Scientist: A loop leucine stands out in the binding site on our target, the bacterial small ribosomal subunit protein uS8.

The target sequence is MTHPISDMVVRIKNAYKVGKERVSMPYSKLKENICEILKEEGFINDFTIENVDLISIKSINIKLAYFEKVKPVIVDIKTTSTPGIKFYKKVKDMRRYKNGLGVEIFSTSSGILTDVSCRKEGVGGLSLLTVF

The 85-residue minibinder starts as DDLSEAELQRLYREIEAIMEIYFPPYREAERRLREHRRRYGYQESPEVEALTELKLRLFVKLVELQQQLDDAEERIRRIRRRARQ

The two are predicted to dock like this:
């Protein structure tokens, strides 16, 4: 079984590699929350949730962001925690990812948050991915 | 591959100094875009277009510098590991 966040990351990477304007993947609330962060931070232009058929099977469609129409805004995106290796961080151990040029995304008791939001709210969490 | 640890540390500091020139206008552009979005939503305007272009140009330059910092740091770590053996 493919790790859902790893699948998301691979689909985004592959779409950028061939210069696609959009990429689709199966819906989950986790992926939706990650997309909200990516849009707010400017790494993607937008995303939509689309019904695939009449039985409410859903997909996420992401509009990818490019600089000067050809250069991907995302330089790199990587999963951090996997089913076999989990990386929990307390607030005191969180540093700004790439000097603030990127973000690290966490699963916390307060939801899916960036490193900055975790520090602001005073909560630690499980590191899910980094992007910059 | 012949730089010493001291030379790599000097290079690292030089790159950091250059980044300090580019970070303030980058963060200001980012701040102004976030404030515009907070007040007016995702409304297009000449100001938003200019700030977006400026932010992205600075971002690209800062990313290039950050990658040089990451490389220098990794090379320093490799030298230190060899010295401990």
């Amino acid at each position: 079984m493919t790790h859902p966040i790893s699948d998301m990351v691979v689909r985004i990477k592959n779409a950028y590699k061939v210069g696609k304007e959009r990429v689709s993947m199966p819906y989950s609330k986790l992926k939706e929350n990650i997309c909200e962060i990516l849009k707010e931070e400017g790494f993607i232009n937008d995303f939509t949730i689309e019904n695939v058929d009449l039985i409410s099977i859903k997909s996420i469609n992401i509009k990818l962001a490019y600089f000067e129409k050809v250069k991907p805004v995302i330089v790199d995106i990587k999963t951090t925690s996997t089913p076999g290796i989990k990386f929990y961080k307390k607030v005191k151990d969180m540093r700004r990812y790439k000097n603030g040029l990127g973000v690290e995304i966490f699963s916390t008791s307060s939801g899916i948050l960036t490193d900055v939001s975790c520090r602001k709210e005073g909560v630690g969490g499980l590191s899910l991915l980094t992007v910059f | 591959d012949d730089l010493s640890e001291a030379e790599l540390q000097r290079l690292y500091r030089e790159i950091e100094a250059i980044m300090e020139i580019y970070f303030p206008p980058y963060r200001e552009a980012e701040r102004r875009l976030r404030e515009h979005r907070r007040r007016y939503g995702y409304q297009e305007s000449p100001e938003v277009e200019a700030l977006t272009e400026l932010k992205l140009r600075l971002f690209v330059k800062l990313v290039e510098l950050q990658q040089q910092l990451d490389d220098a740091e990794e090379r320093i770590r490799r030298i230190r590991r060899r010295a401990r053996q």

How does the binder meet that leucine?

Colleague: Its Phe23, Tyr26, Phe59, Leu62 and Gln66 gather around it, at target position 101. All structures and binding effects here are computed rather than measured, and may be mistaken.

Scientist: Does the binder attach better after p.Glu53Asp?

Colleague: No, it is predicted to attach about as before. Binder Glu53, in the second helix, sits near the similarly charged target Glu68. The shorter aspartate makes no lasting contact, and easing that repulsion seems to matter little.

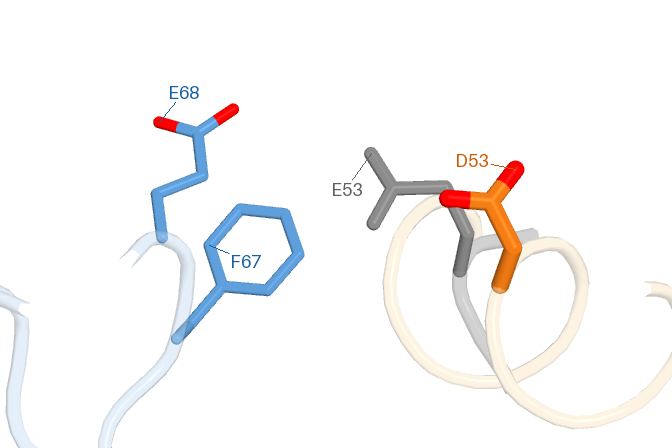
The p.Glu53Asp mutation near target Phe67 and Glu68, with the old side chain gray, the new one orange and target residues blue. Only one of the repeated predictions is pictured each time, with dashes for its possible hydrogen bonds; a bond that most other predictions lack is treated as absent in the text.

Scientist: Would p.Glu30Arg/p.Tyr42Trp bind any differently?

Colleague: Yes, more strongly in the prediction. In the binder's first helix, Arg30 turns a repulsion with target Glu41 into a salt bridge. In its loop, Tyr42 rests against target Lys39, while the larger tryptophan also reaches Glu40. Either could help, and this mutant becomes the parent sequence.

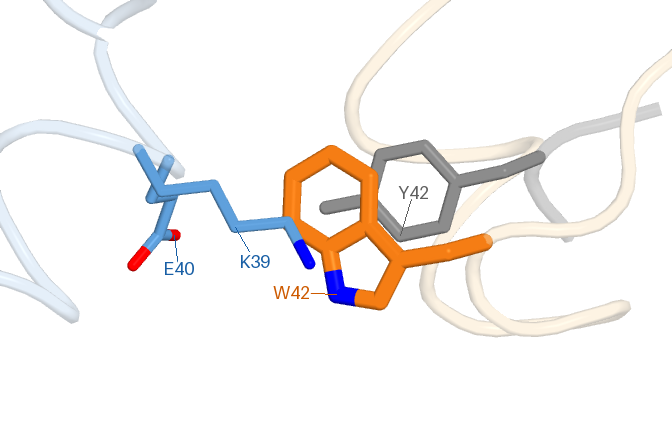
The p.Tyr42Trp mutation beside target Lys39 and Glu40.

Scientist: Is p.Val63Ala/p.Glu64Pro a better binder than the parent sequence?

Colleague: Yes, it is modelled as the better binder, and both mutations carry forward. Binder Ala63 keeps valine's contact with target Phe132 but gives up Val75, and Pro64 drops glutamate's faint touch on target Lys71. Meanwhile binder Phe59 gains target Val75 and Phe132, and binder Arg30 hydrogen-bonds to the target's Gly100 backbone. A smaller side chain and a helix-bending proline may let the second helix settle differently, but their effects can't be separated.

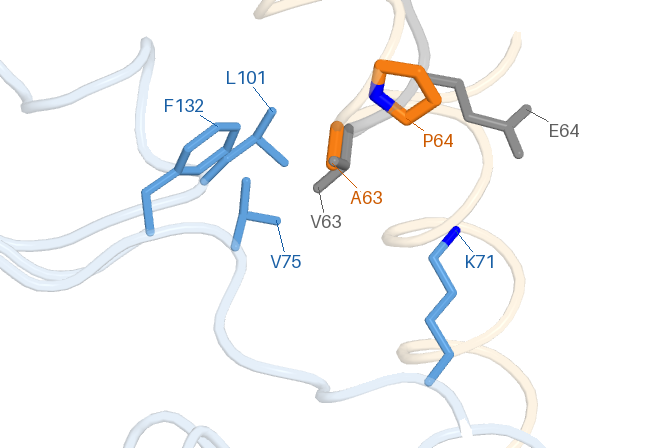
The p.Val63Ala/p.Glu64Pro mutations with target Lys71, Val75, Leu101 and Phe132.

Scientist: Does p.Arg30His/p.Arg37Asp weaken binding?

Colleague: Yes, the predicted binding is far weaker. In this parent sequence, Arg30 bonds to the target's Gly100 backbone despite the positive target Arg96 nearby; histidine merely grazes target Glu41. Binder Asp37 loses arginine's light contact with target Glu40, and binder Trp42 comes away from target Lys39 and Glu40. Removing positive charges and adding a negative one probably suits this acidic patch badly.

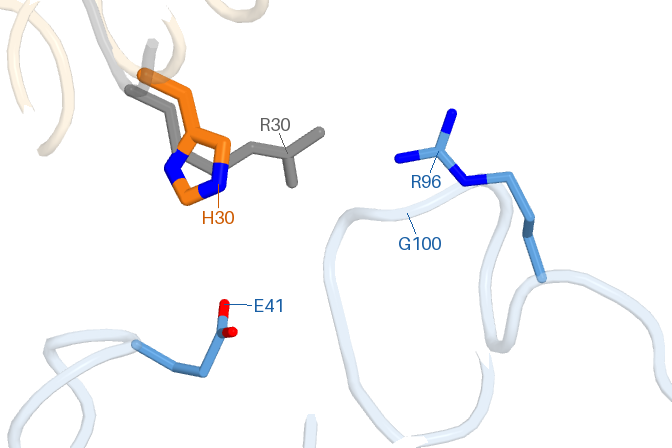
The p.Arg30His mutation with target Glu41, Arg96 and Gly100.

Scientist: Should I expect p.Arg57Glu/p.Phe59Tyr to leave binding intact, or change it?

Colleague: Expect a change for the worse. Binder Arg57 lies against target Phe67, which glutamate fails to hold. Binder Phe59 nestles among target Phe43, Val75, Leu101 and Phe132, whereas tyrosine keeps only Leu101. Its hydroxyl may fit poorly in that greasy pocket, though either mutation could contribute.

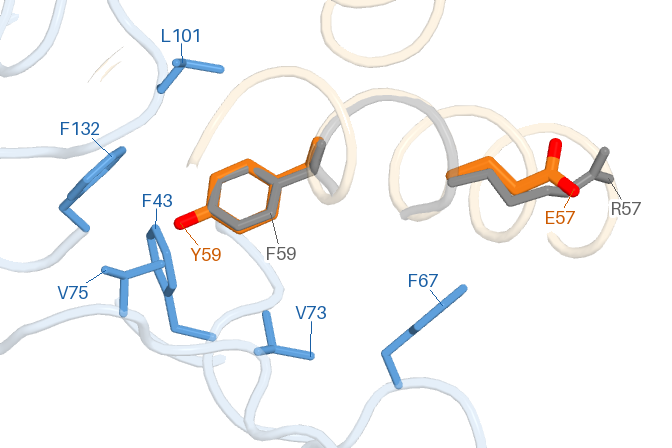
The p.Arg57Glu/p.Phe59Tyr mutations with target Phe43, Phe67, Val73, Val75, Leu101 and Phe132.

Scientist: Does p.Val60Phe make the binder attach better?

Colleague: Yes, it is predicted to attach better. Binder Val60, in the second helix, reaches only target Phe67, while phenylalanine also spans Lys71 and Val73. The broad ring probably buries more of this target loop's nonpolar surface. This is the new parent sequence.

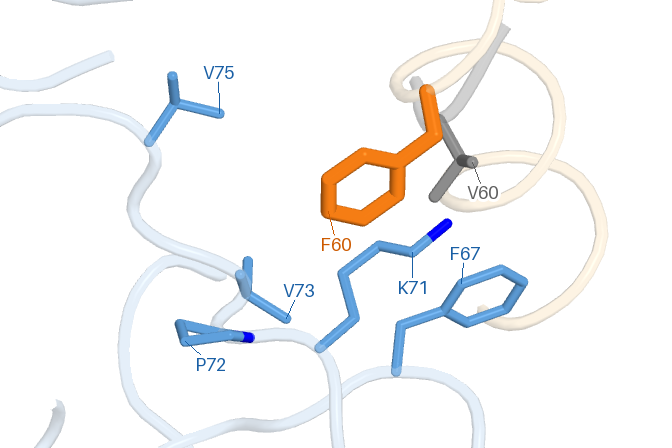
The p.Val60Phe mutation with target Phe67, Lys71, Pro72, Val73 and Val75.

Scientist: Would p.Ile18Glu make any difference?

Colleague: Essentially none to computed binding. Neither side chain at this first-helix position engages the target. Binder Arg37 gains a hydrogen bond to the target's Glu40 backbone, without evident benefit.

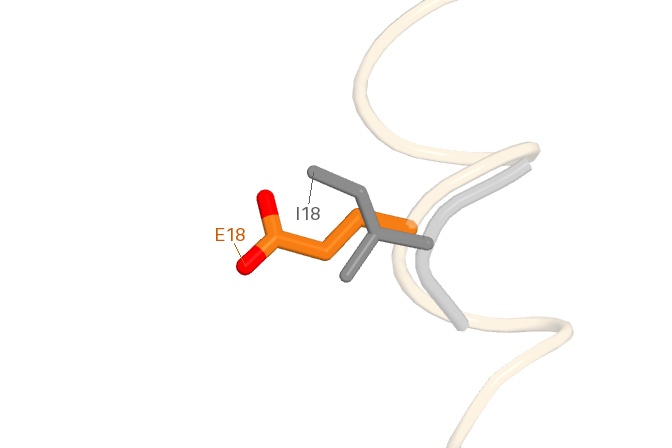
The p.Ile18Glu mutation, with no target residue close enough to draw.

Scientist: Is p.Leu54Arg a better binder than the parent sequence?

Colleague: No, they are predicted to be on par. The added charge in the second helix finds no target partner, and leucine has none either. The same backbone bond from binder Arg37 appears.

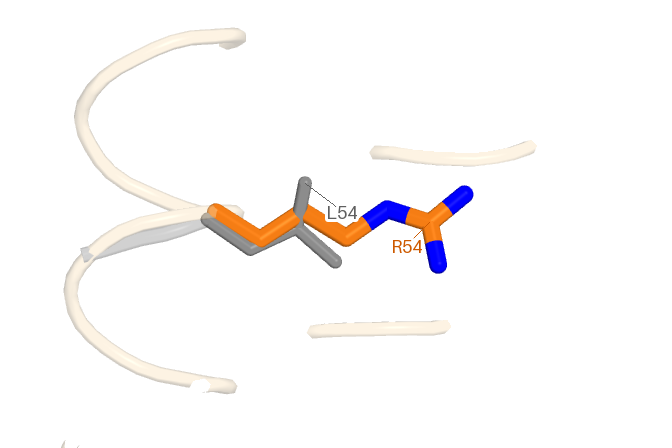
The p.Leu54Arg mutation, with no target residue near enough to show.

Scientist: Is binding weaker with p.Glu16Met/p.Phe23Met?

Colleague: Not weaker, just equivalent in the model. Binder position 16 stays off the interface. Binder Met23 covers target Asn99 and Leu101 as phenylalanine does, so a flexible nonpolar chain seems sufficient there.

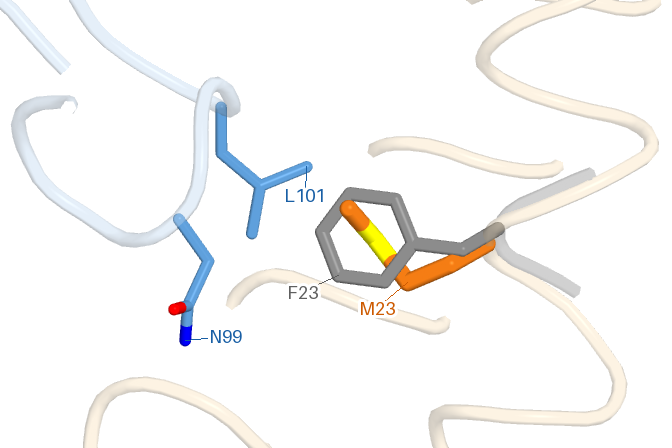
The p.Phe23Met mutation beside target Asn99 and Leu101.

Scientist: Does p.Arg57Met preserve binding or alter it?

Colleague: Predicted binding stays intact. Methionine only brushes target Phe67, where arginine lies against it, suggesting that this contact contributes little.

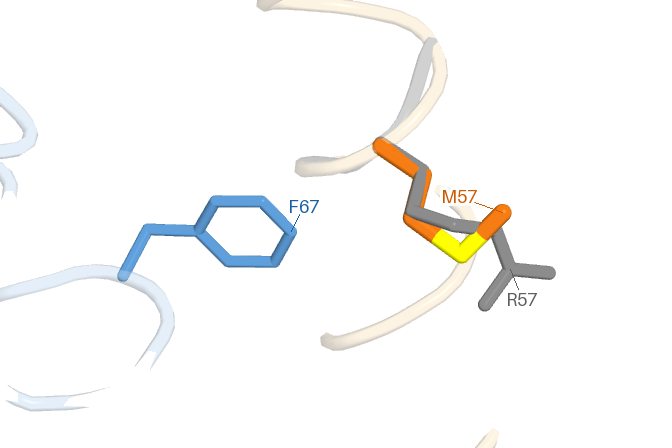
The p.Arg57Met mutation beside target Phe67.

Scientist: Is attachment better after p.Glu35Ala/p.Gln68Arg?

Colleague: No, it is computed to be about as before. Neither binder position, one in each helix, holds the target before or after. Binder Arg57 slips off target Phe67, again at no apparent cost.

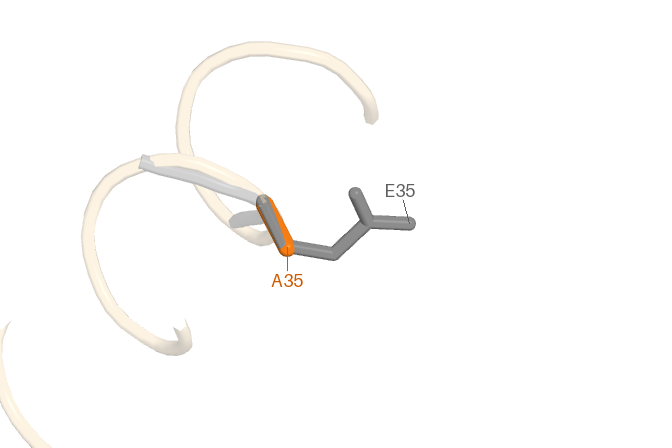
The p.Glu35Ala mutation, with no target residue within drawing range.

Scientist: Would p.Arg30Glu/p.Phe60Tyr bind differently from the parent sequence?

Colleague: Yes, more weakly by prediction. Binder Glu30 faces target Glu41 with the same charge, forfeiting arginine's salt bridge there and its bond to the target's Gly100 backbone. Binder Tyr60 keeps target Phe67 and Lys71 but trades Val73 for a hydrogen bond to the Pro72 backbone. Charge reversal is a plausible cause, though the tyrosine may share responsibility.

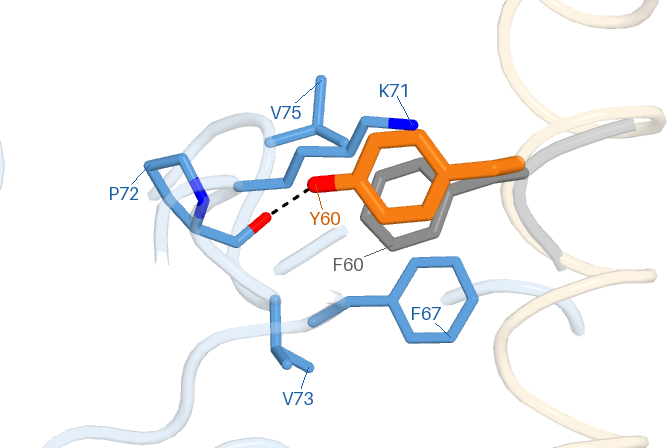
The p.Phe60Tyr mutation with target Phe67, Lys71, Pro72, Val73 and Val75.

Scientist: Is the p.Tyr26Phe version the better binder?

Colleague: No, the two are modelled as on par. Either ring rests on target Leu101, so the hydroxyl looks dispensable. Binder Arg30 loses its salt bridge to target Glu41, so that pairing may not be essential by itself.

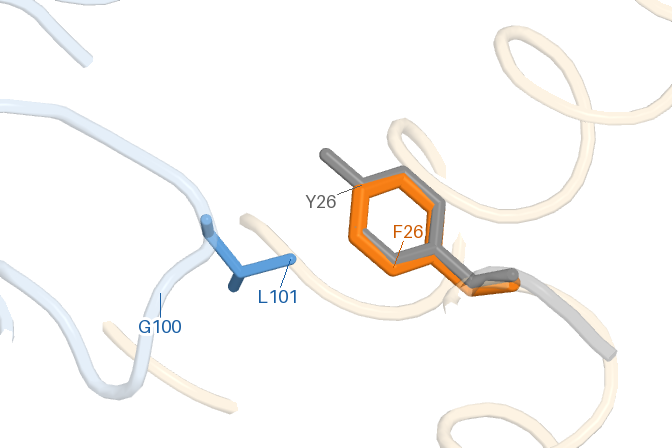
The p.Tyr26Phe mutation beside target Gly100 and Leu101.

Scientist: Does p.Lys55Arg/p.Arg57Tyr make a weaker binder?

Colleague: No, an equivalent one is expected. Binder Lys55 skims target Glu41 and Gly42, while arginine hydrogen-bonds to the Gly42 backbone. Binder Tyr57 has a looser hold on target Phe67 than arginine. These shifts may cancel, or both be minor.

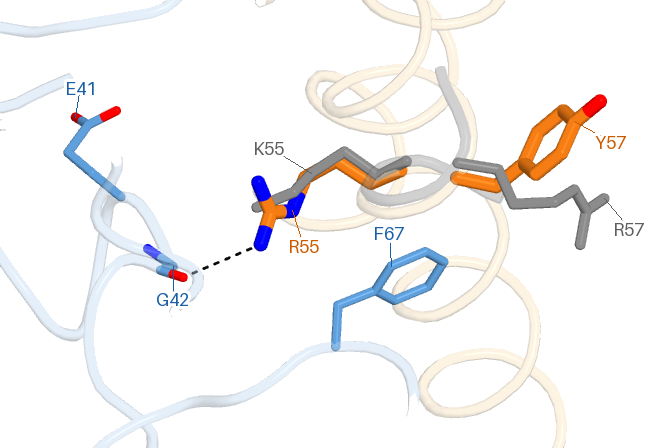
The p.Lys55Arg/p.Arg57Tyr mutations with target Glu41, Gly42 and Phe67.

Scientist: Should p.Met19Leu/p.Phe60Ile leave binding intact?

Colleague: It changes predicted binding greatly, for the worse. Binder position 19 has no stable target contact either way. Binder Ile60 retains target Phe67 and Lys71 but loses Val73, and binder Gln66 loses its hydrogen bond to target Asn99. Like valine, branched isoleucine may lack the ring's reach, though that hardly explains so large a drop, and Leu19 could act indirectly.

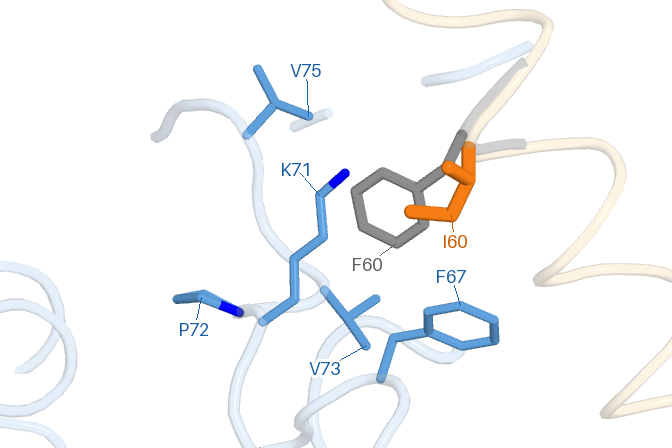
The p.Phe60Ile mutation with target Phe67, Lys71, Pro72, Val73 and Val75.

Scientist: Does the binder attach better with p.Glu53Gln/p.Phe59Val?

Colleague: No, it is predicted to attach less well. Binder Gln53 grazes target Phe67 just as glutamate does. Binder Val59 loses phenylalanine's hold on target Val75, Leu101 and Phe132, probably leaving the pocket underfilled. A new hydrogen bond from binder Tyr26 to the target's Gly100 backbone doesn't appear to compensate.

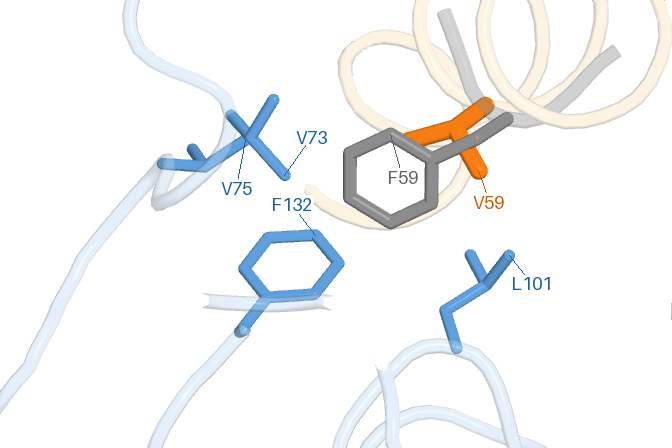
The p.Phe59Val mutation with target Val73, Val75, Leu101 and Phe132.

Scientist: Which design comes out best overall?

Colleague: The one carrying p.Glu30Arg/p.Tyr42Trp/p.Val60Phe/p.Val63Ala/p.Glu64Pro. It is predicted to bind far better than the start, with a confidently modelled interface.

Its sequence is DDLSEAELQRLYREIEAIMEIYFPPYREARRRLREHRRRYGWQESPEVEALTELKLRLFFKLAPLQQQLDDAEERIRRIRRRARQ

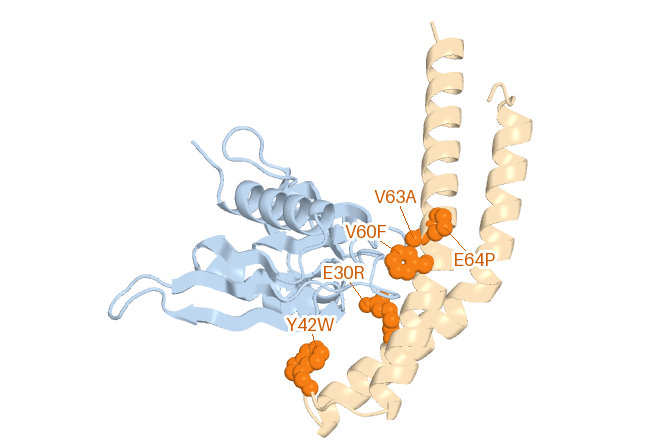
The final complex, with the target pale blue, the binder pale orange and side chains that differ from the start as orange spheres.

Scientist: So what does this target want from a binder?

Colleague: The predictions favor phenylalanine at binder position 59, against target Val75, Leu101 and Phe132, and at 60, across target Phe67, Lys71 and Val73. Around target Leu101, they accept either tyrosine or phenylalanine at binder 26, and phenylalanine or methionine at 23. They favor binder Arg30 and Arg37 facing target Glu41 and Glu40, and the Ala63 and Pro64 pair, with Trp42 on target Lys39 and Glu40, though none of these is tested alone. Binder Gln66 and Asp70, unchanged throughout, supply polar links to target Asn99 and Lys98.

Binder positions 18, 53, 54 and 57 tolerate the single mutations tried. The predictions argue against acidic residues facing the target's glutamates, and against replacing Phe59 or Phe60 with smaller branched side chains or tyrosine, although those warnings largely rest on paired mutations.